Q: An arginine sits on a strand of the DUF6916 domain-containing protein from Kangiella, sharing a binding site with several hydrophobic side chains. What does an 86-residue minibinder need there?

Target: MTTLNQDIFKNSLNTQFSIQHADDKTQLTLIECSNLTSENVPDYERFSLIFESSDALLSQATYTLEHPAMGNQDLFLVPIHGDEKCFQYEAVINRKIDAA

Starting binder: SREERIKRIMRKLYREVDEWQTEKMEREELSDDELNMVEAFLFYLRRALDQEIVSDFNFEPVYEIFKEAGNEELMELVEELRELLQ

Here is the predicted structure of the unmutated complex.
Amino acid sequence: MTTLNQDIFKNSLNTQFSIQHADDKTQLTLIECSNLTSENVPDYERFSLIFESSDALLSQATYTLEHPAMGNQDLFLVPIHGDEKCFQYEAVINRKIDAA
Amino acid sequence: SREERIKRIMRKLYREVDEWQTEKMEREELSDDELNMVEAFLFYLRRALDQEIVSDFNFEPVYEIFKEAGNEELMELVEELRELLQ
Repeated sequence: MTTLNQDIFKNSLNTQFSIQHADDKTQLTLIECSNLTSENVPDYERFSLIFESSDALLSQATYTLEHPAMGNQDLFLVPIHGDEKCFQYEAVINRKIDAA
Repeated sequence: SREERIKRIMRKLYREVDEWQTEKMEREELSDDELNMVEAFLFYLRRALDQEIVSDFNFEPVYEIFKEAGNEELMELVEELRELLQ
């Protein structure tokens, strides 16, 4: 089982994630992973992800994304940009760091 | 004006939700899904305050989180914001 942390997403930059239970054009490319972790809450890891698609039109919701490196992951995606060329979606992860 | 009122509510929500989430995180009272939904709301508020035009946002998930936590003030602020944005 692959532990989800910032590093596995950073290693998956510019690769495609597949959305379960969406239209037949269901791939998103991870284009950004930004560290947001704050010293104020040291037991938590925070980071944001930006996904991009040329043709996926998604509403705000939790989607199951599949990726070879991490399997199925539920991410809450919010549309943040949309024009004729691309659509962008943001997930912000805030989670307690595993003790080991 | 209506615009100024919207911004005042957004700034109040940002501060209060951020403080509220921090307390909940210290007590481990929010699930990962709830944390991610609250973070999405905080990021929406920041984008809206920094920009004149933002995408639509569905407030129902965070409203339900505040309702389950019994935080009537946050519930009322979210409803007032939603009403003003209509």

A: The structures and binding effects discussed here are all computed, not measured. At the start, the binder's second helix lies against the target's strands, meeting that arginine, Arg46, along with Phe76, Glu90, Val92 and Asn94. Its first helix and two loops add contacts.

Q: Binder Met37, in the second helix, rests on target Phe76. What does Met37→Ile do?

A: It is predicted to be harmless but no better, so it is not kept. Isoleucine still meets Phe76, as binder Pro61 now does.

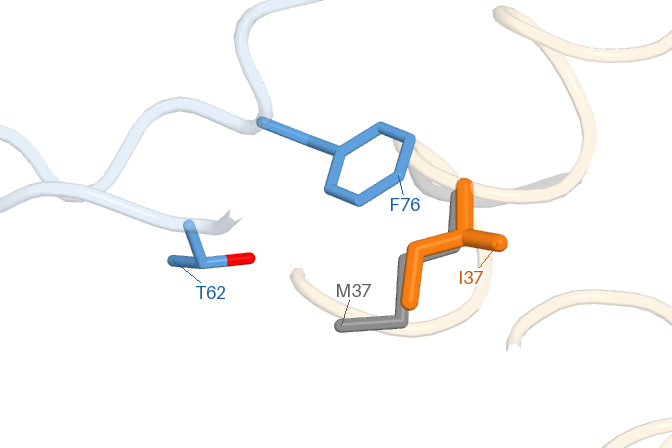
Met37→Ile beside target Thr62 and Phe76, with the old side chain gray, the new one orange and target residues blue. Dashes in these pictures mark polar contacts in a single prediction; the description keeps to bonds found in a majority of the models.

Q: In that helix, binder Glu39 forms a salt bridge with target Arg46, hydrogen-bonds to Asn94 and touches Val92. Binder loop residue Phe57 meets target Gln60 and Val78. What about Met37→Val, Glu39→His and Phe57→Leu?

A: This mutant scores far below the start. The prediction cannot place it reliably on the target, so there are no contacts to explain why.

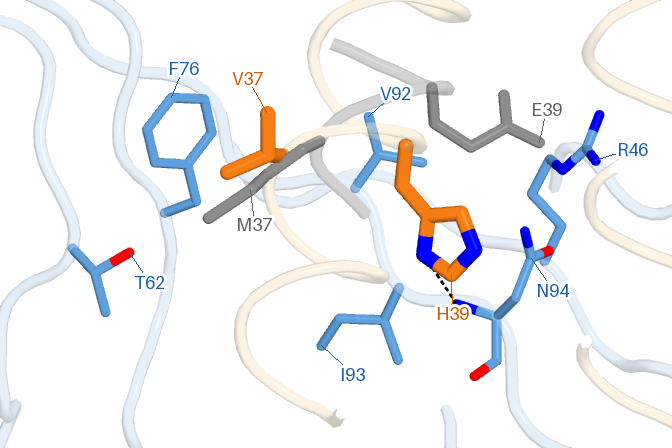
Glu39→His and Met37→Val with target Arg46, Phe76, Val92 and Asn94.

Q: Binder Glu28, in a loop, pairs with target Lys96. How does Glu28→Asn fare with Met37→Phe and Glu39→Tyr?

A: Together they are predicted to be very harmful. Asn28 hydrogen-bonds to target Tyr44, Phe37 stays on target Phe76, and Tyr39 bonds to target Arg46 but leaves Asn94. Losing both glutamates' salt bridges may matter, as may the bulk at 39.

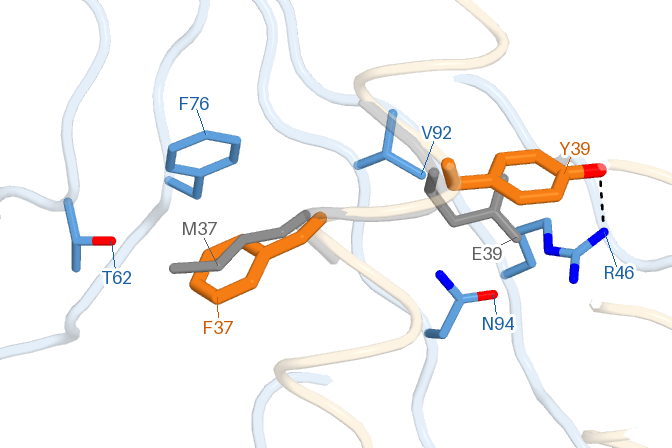
Glu39→Tyr and Met37→Phe with target Arg46, Phe76, Val92 and Asn94.

Q: And Glu39→Ser alone, replacing the side chain paired with target Arg46?

A: It scores above the start and becomes the best design so far. Serine keeps the contact with target Val92 and the hydrogen bond to Asn94. Binder Asn36 gains a bond to Asn94, and binder Phe43 settles against Arg46. A small polar group may fit here well enough to outweigh the lost salt bridge.

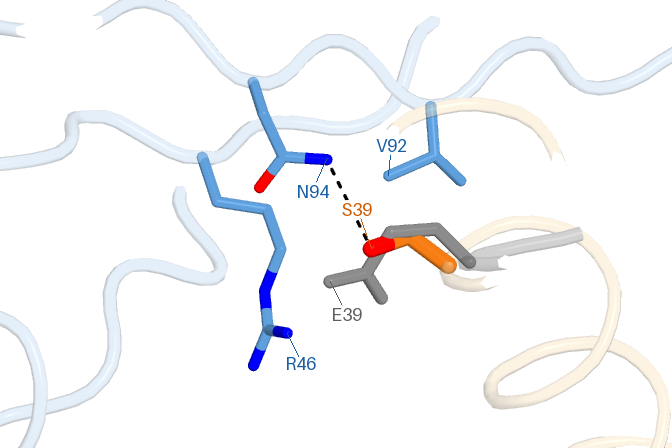
Glu39→Ser with target Arg46, Val92 and Asn94.

Q: With Ser39 kept, what about Arg27→Lys, Phe43→Gln and Asn58→Asp? Arg27, in the first helix, has no stable contact. Phe43, in the second, touches target Leu36, Arg46 and Val92, and loop residue Asn58 has a backbone hydrogen bond with target Gln60.

A: The combination is predicted to be helpful, and all three changes carry forward. Gln43 still touches Leu36 and Val92 and hydrogen-bonds to target Glu90. Asp58 keeps its bond and lies against Gln60, Lys27 stays free, and binder Ser39 gains a bond to Arg46. An amide plausibly suits the charged Glu90 better than a ring does, though no change is isolated.

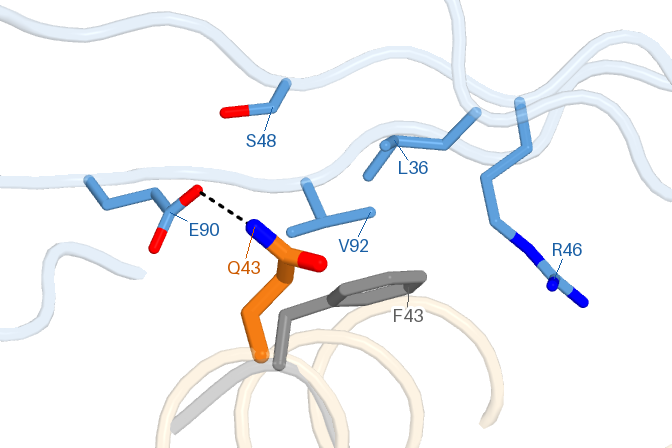
Phe43→Gln with target Leu36, Arg46, Glu90 and Val92.

Q: What if Met37→Gln puts a polar side chain against target Phe76?

A: The mutant scores level with the best design so far and is set aside. Glutamine keeps the contact, suggesting that it needs no strongly hydrophobic residue.

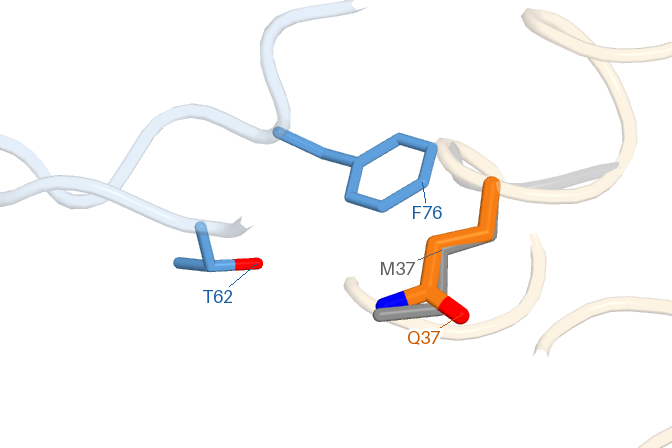
Met37→Gln with target Thr62 and Phe76.

Q: In the binder's second helix, Asp33 has no lasting contact, while Arg47 lies on target Ile80 and pairs with Glu90. What do Asp33→Glu, Met37→Lys and Arg47→Lys do?

A: They make little predicted difference and are not kept. Glu33 grazes target Thr62, Lys37 rests on target Phe76, and Lys47 only brushes Ile80 and Glu90. The contacts do not explain why losing the salt bridge is tolerated.

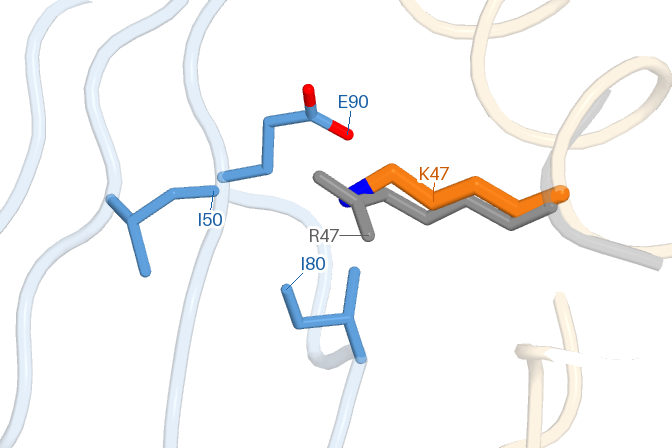
Arg47→Lys with target Ile50, Ile80 and Glu90.

Q: Binder Glu26, in the first helix, grazes target Asn40, and binder loop residue Val54 grazes target Ile80. How about Glu26→Asp and Val54→Tyr with Met37→Ile?

A: These are predicted to be harmless, and the best design so far stands. Ile37 holds target Phe76, while Asp26 and Tyr54 find no stable partner. Those faint contacts probably contribute little.

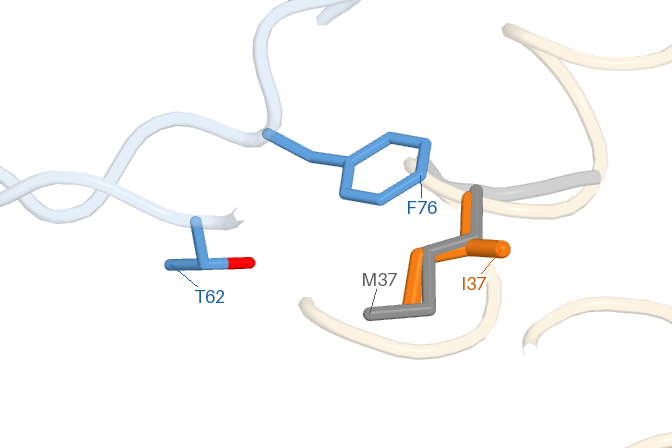
Met37→Ile with target Thr62 and Phe76.

Q: Binder Ser39 bonds to target Arg46 and Asn94, Phe57 rests on target Val78, and Pro61, in the third helix, skims target Gln60 and Phe76. What follows from Ser39→Met, Phe57→Val and Pro61→Ala?

A: That mutant scores far below the best design so far. Met39 touches target Arg46 and Val92 without serine's hydrogen bonds, Val57 loses Val78, and Ala61 only skims Phe76. Lost bonding and lost loop packing could both contribute.

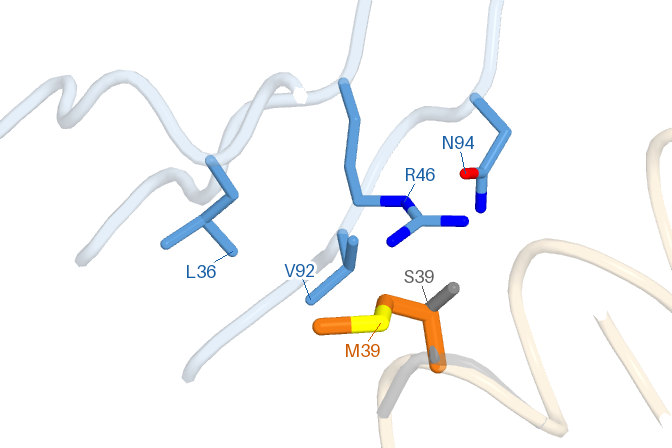
Ser39→Met with target Leu36, Arg46, Val92 and Asn94.

Q: In the second helix, binder Asn36 touches target Val92 and Ile93 and bonds to Asn94, while binder Ala40 meets target Phe76. What about Asn36→Trp and Ala40→Val with Phe57→Tyr?

A: The predicted effect is neutral, so none is kept. Trp36 retains the bond to Asn94's backbone and reaches target Leu75. Val40 adds target Val78, Glu90 and Val92, and Tyr57 adds target Gln60. Binder Leu35, however, loses target Tyr44 and its bond to Asn94, so gains and losses may cancel.

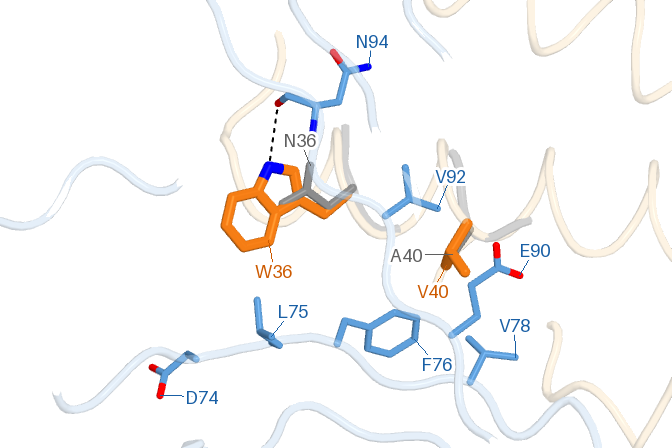
Asn36→Trp and Ala40→Val with target Leu75, Phe76, Val78, Val92 and Asn94.

Q: Binder Ala40, Val54 and Asp58 face target Phe76, Ile80 and Gln60, respectively. How do Ala40→Tyr, Val54→Ala and Asp58→Glu fare?

A: They are predicted to be harmful. Tyr40 spreads over target Phe76, Val78, Glu90 and Val92, Ala54 loses touch, and Glu58 keeps Gln60. Binder Met25, Leu35 and Asn36 lose contacts around target Ile93 and Asn94, so the large ring may be shifting the helix.

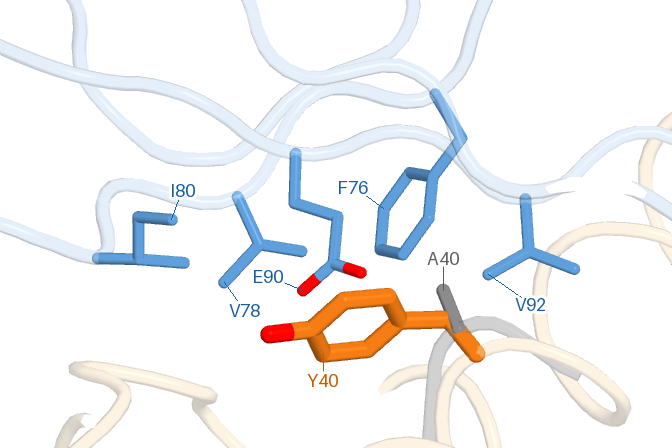
Ala40→Tyr with target Phe76, Val78, Glu90 and Val92.

Q: Binder Asp32, in the second helix, has no regular target partner. Does Asp32→Thr matter?

A: It scores about the same and is not adopted. Threonine just reaches target Asn94, which suggests a peripheral position.

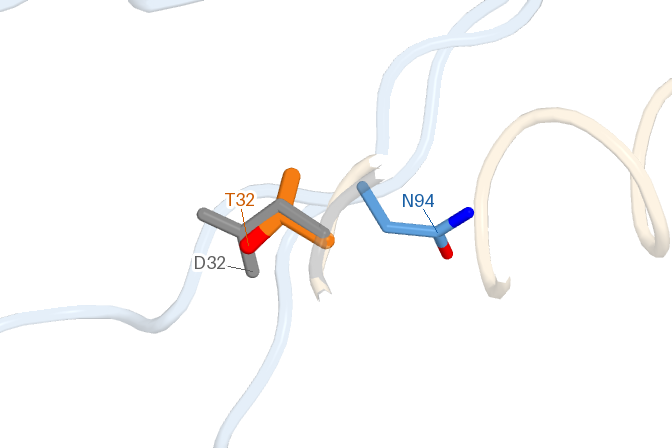
Asp32→Thr with target Asn94.

Q: What about Glu28→Lys, Ser39→Gly and Arg47→Gln? Glu28 and Arg47 pair with target Lys96 and Glu90, and Ser39 links target Arg46 and Asn94.

A: The result scores far below the best design so far. Lys28 puts a positive charge near Lys96, Gly39 merely brushes target Val92, and Gln47 hydrogen-bonds to Glu90 but leaves target Ile80. Repulsion and lost polar bonds are likely causes, in unknown shares.

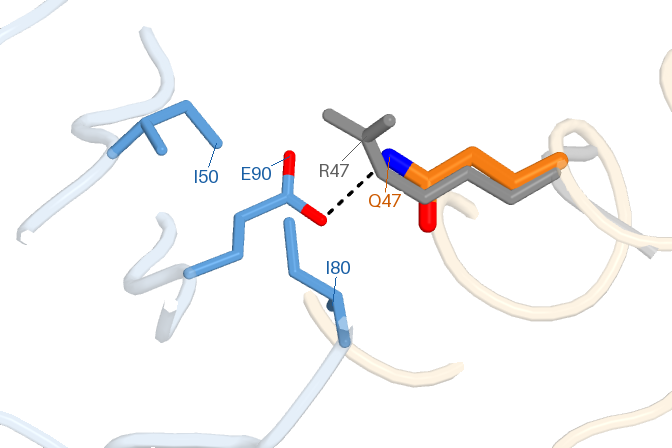
Arg47→Gln with target Ile50, Ile80 and Glu90.

Q: Suppose Ser39→Glu replaces that same serine, alongside Asp32→Asn at the periphery and Phe57→Tyr over target Val78?

A: This set is predicted to be harmful. Glu39 regains its salt bridge with target Arg46, Asn32 stays free and Tyr57 holds Val78. Binder Gln21 loses a hydrogen bond to Arg46, and binder Leu35 loses one to target Asn94. Given the earlier single change at 39, glutamate is the likeliest cause.

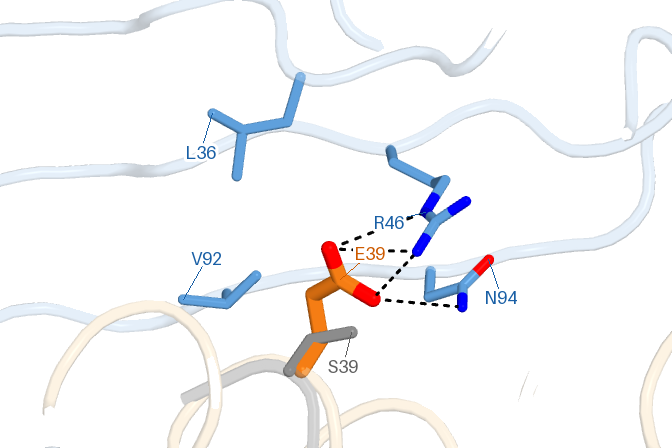
Ser39→Glu with target Leu36, Arg46, Val92 and Asn94.

Q: Binder Asn36 and Gln43 hydrogen-bond to target Asn94 and Glu90, and Ala40 sits on target Phe76. What do Asn36→Phe, Ala40→Met and Gln43→Lys do?

A: They are predicted to be very harmful. No dependable bound arrangement emerges, so crowding along the helix face is only a guess.

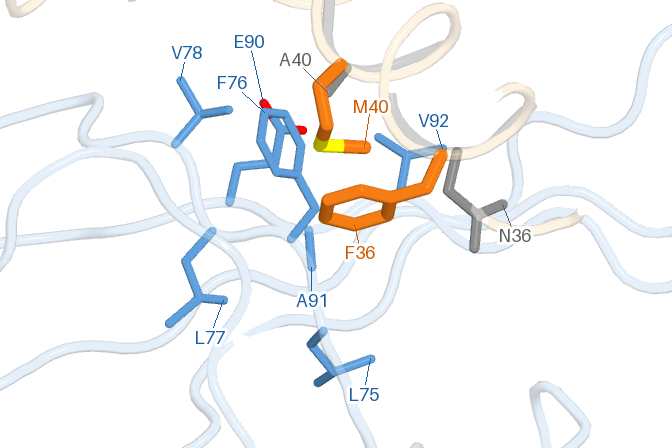
Asn36→Phe and Ala40→Met, overlaid on the earlier design's pose, with target Leu75, Phe76, Val78, Glu90 and Val92.

Q: Binder loop residue Ile53 lightly touches target Ile80 and His81. What about Ile53→Ala?

A: It is predicted to be harmless, with no gain to keep. Alanine brushes the same residues, so the larger side chain seems to add little.

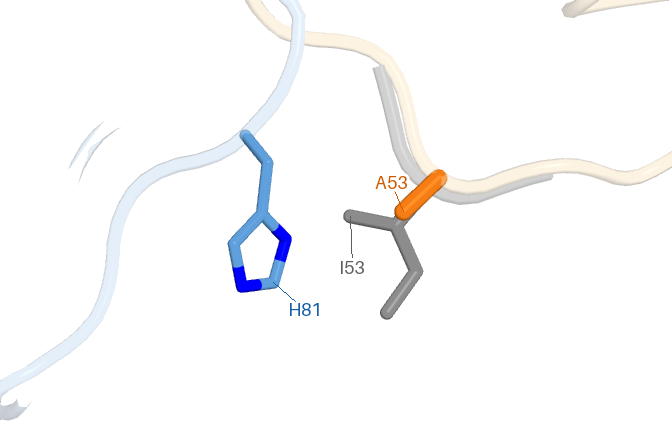
Ile53→Ala with target His81.

Q: And Phe57→Tyr alone, where the ring lies on target Val78?

A: It scores on a par with the best design so far, which stays. Tyrosine keeps Val78 and adds target Gln60, so either ring appears to serve.

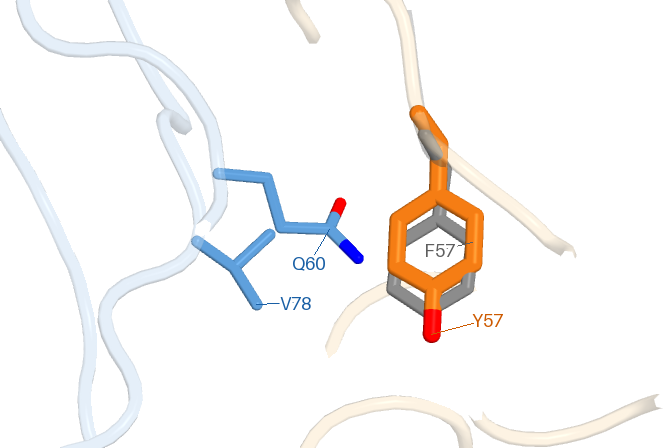
Phe57→Tyr with target Gln60 and Val78.

Q: Which design comes out best overall?

A: The one carrying Arg27→Lys, Glu39→Ser, Phe43→Gln and Asn58→Asp. It scores above the start, and its interface is predicted with confidence.

Its sequence: SREERIKRIMRKLYREVDEWQTEKMEKEELSDDELNMVSAFLQYLRRALDQEIVSDFDFEPVYEIFKEAGNEELMELVEELRELLQ

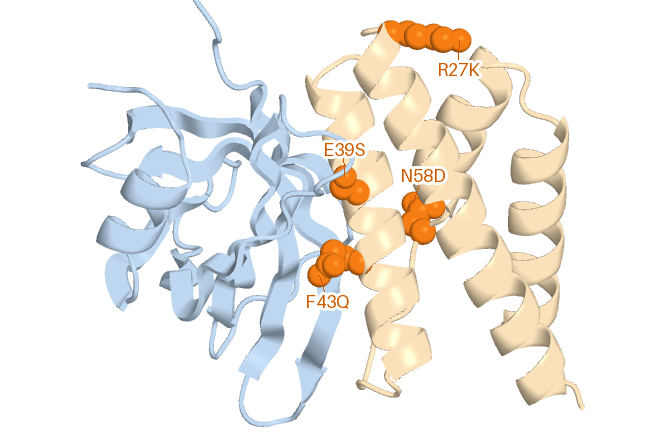
The final complex, with the target pale blue, the binder pale orange and side chains that differ from the start as orange spheres.

Q: What does this target want from a binder?

A: The predictions favor a second helix with compact, polar side chains at its center. The clearest case is Ser39, bonding to target Arg46 and Asn94. Glutamate scores below it, and mutants with histidine, tyrosine, methionine or glycine there fall far behind, though each carries other changes. Nearby, the favored design has amides at 36 and 43 for target Asn94 and Glu90, and a small residue at 40 against target Phe76.

Around that core, it keeps Met25 and Leu35 on target Tyr44, an acid at 28 facing target Lys96, a positive residue at 47 near target Glu90, and an aromatic ring at 57 on target Val78. Binder positions 32, 37 and 53 tolerate change. Judging from combined changes, the predictions disfavor long or bulky side chains at 39 and 40, a positive charge at 28, and aliphatic replacements at 57.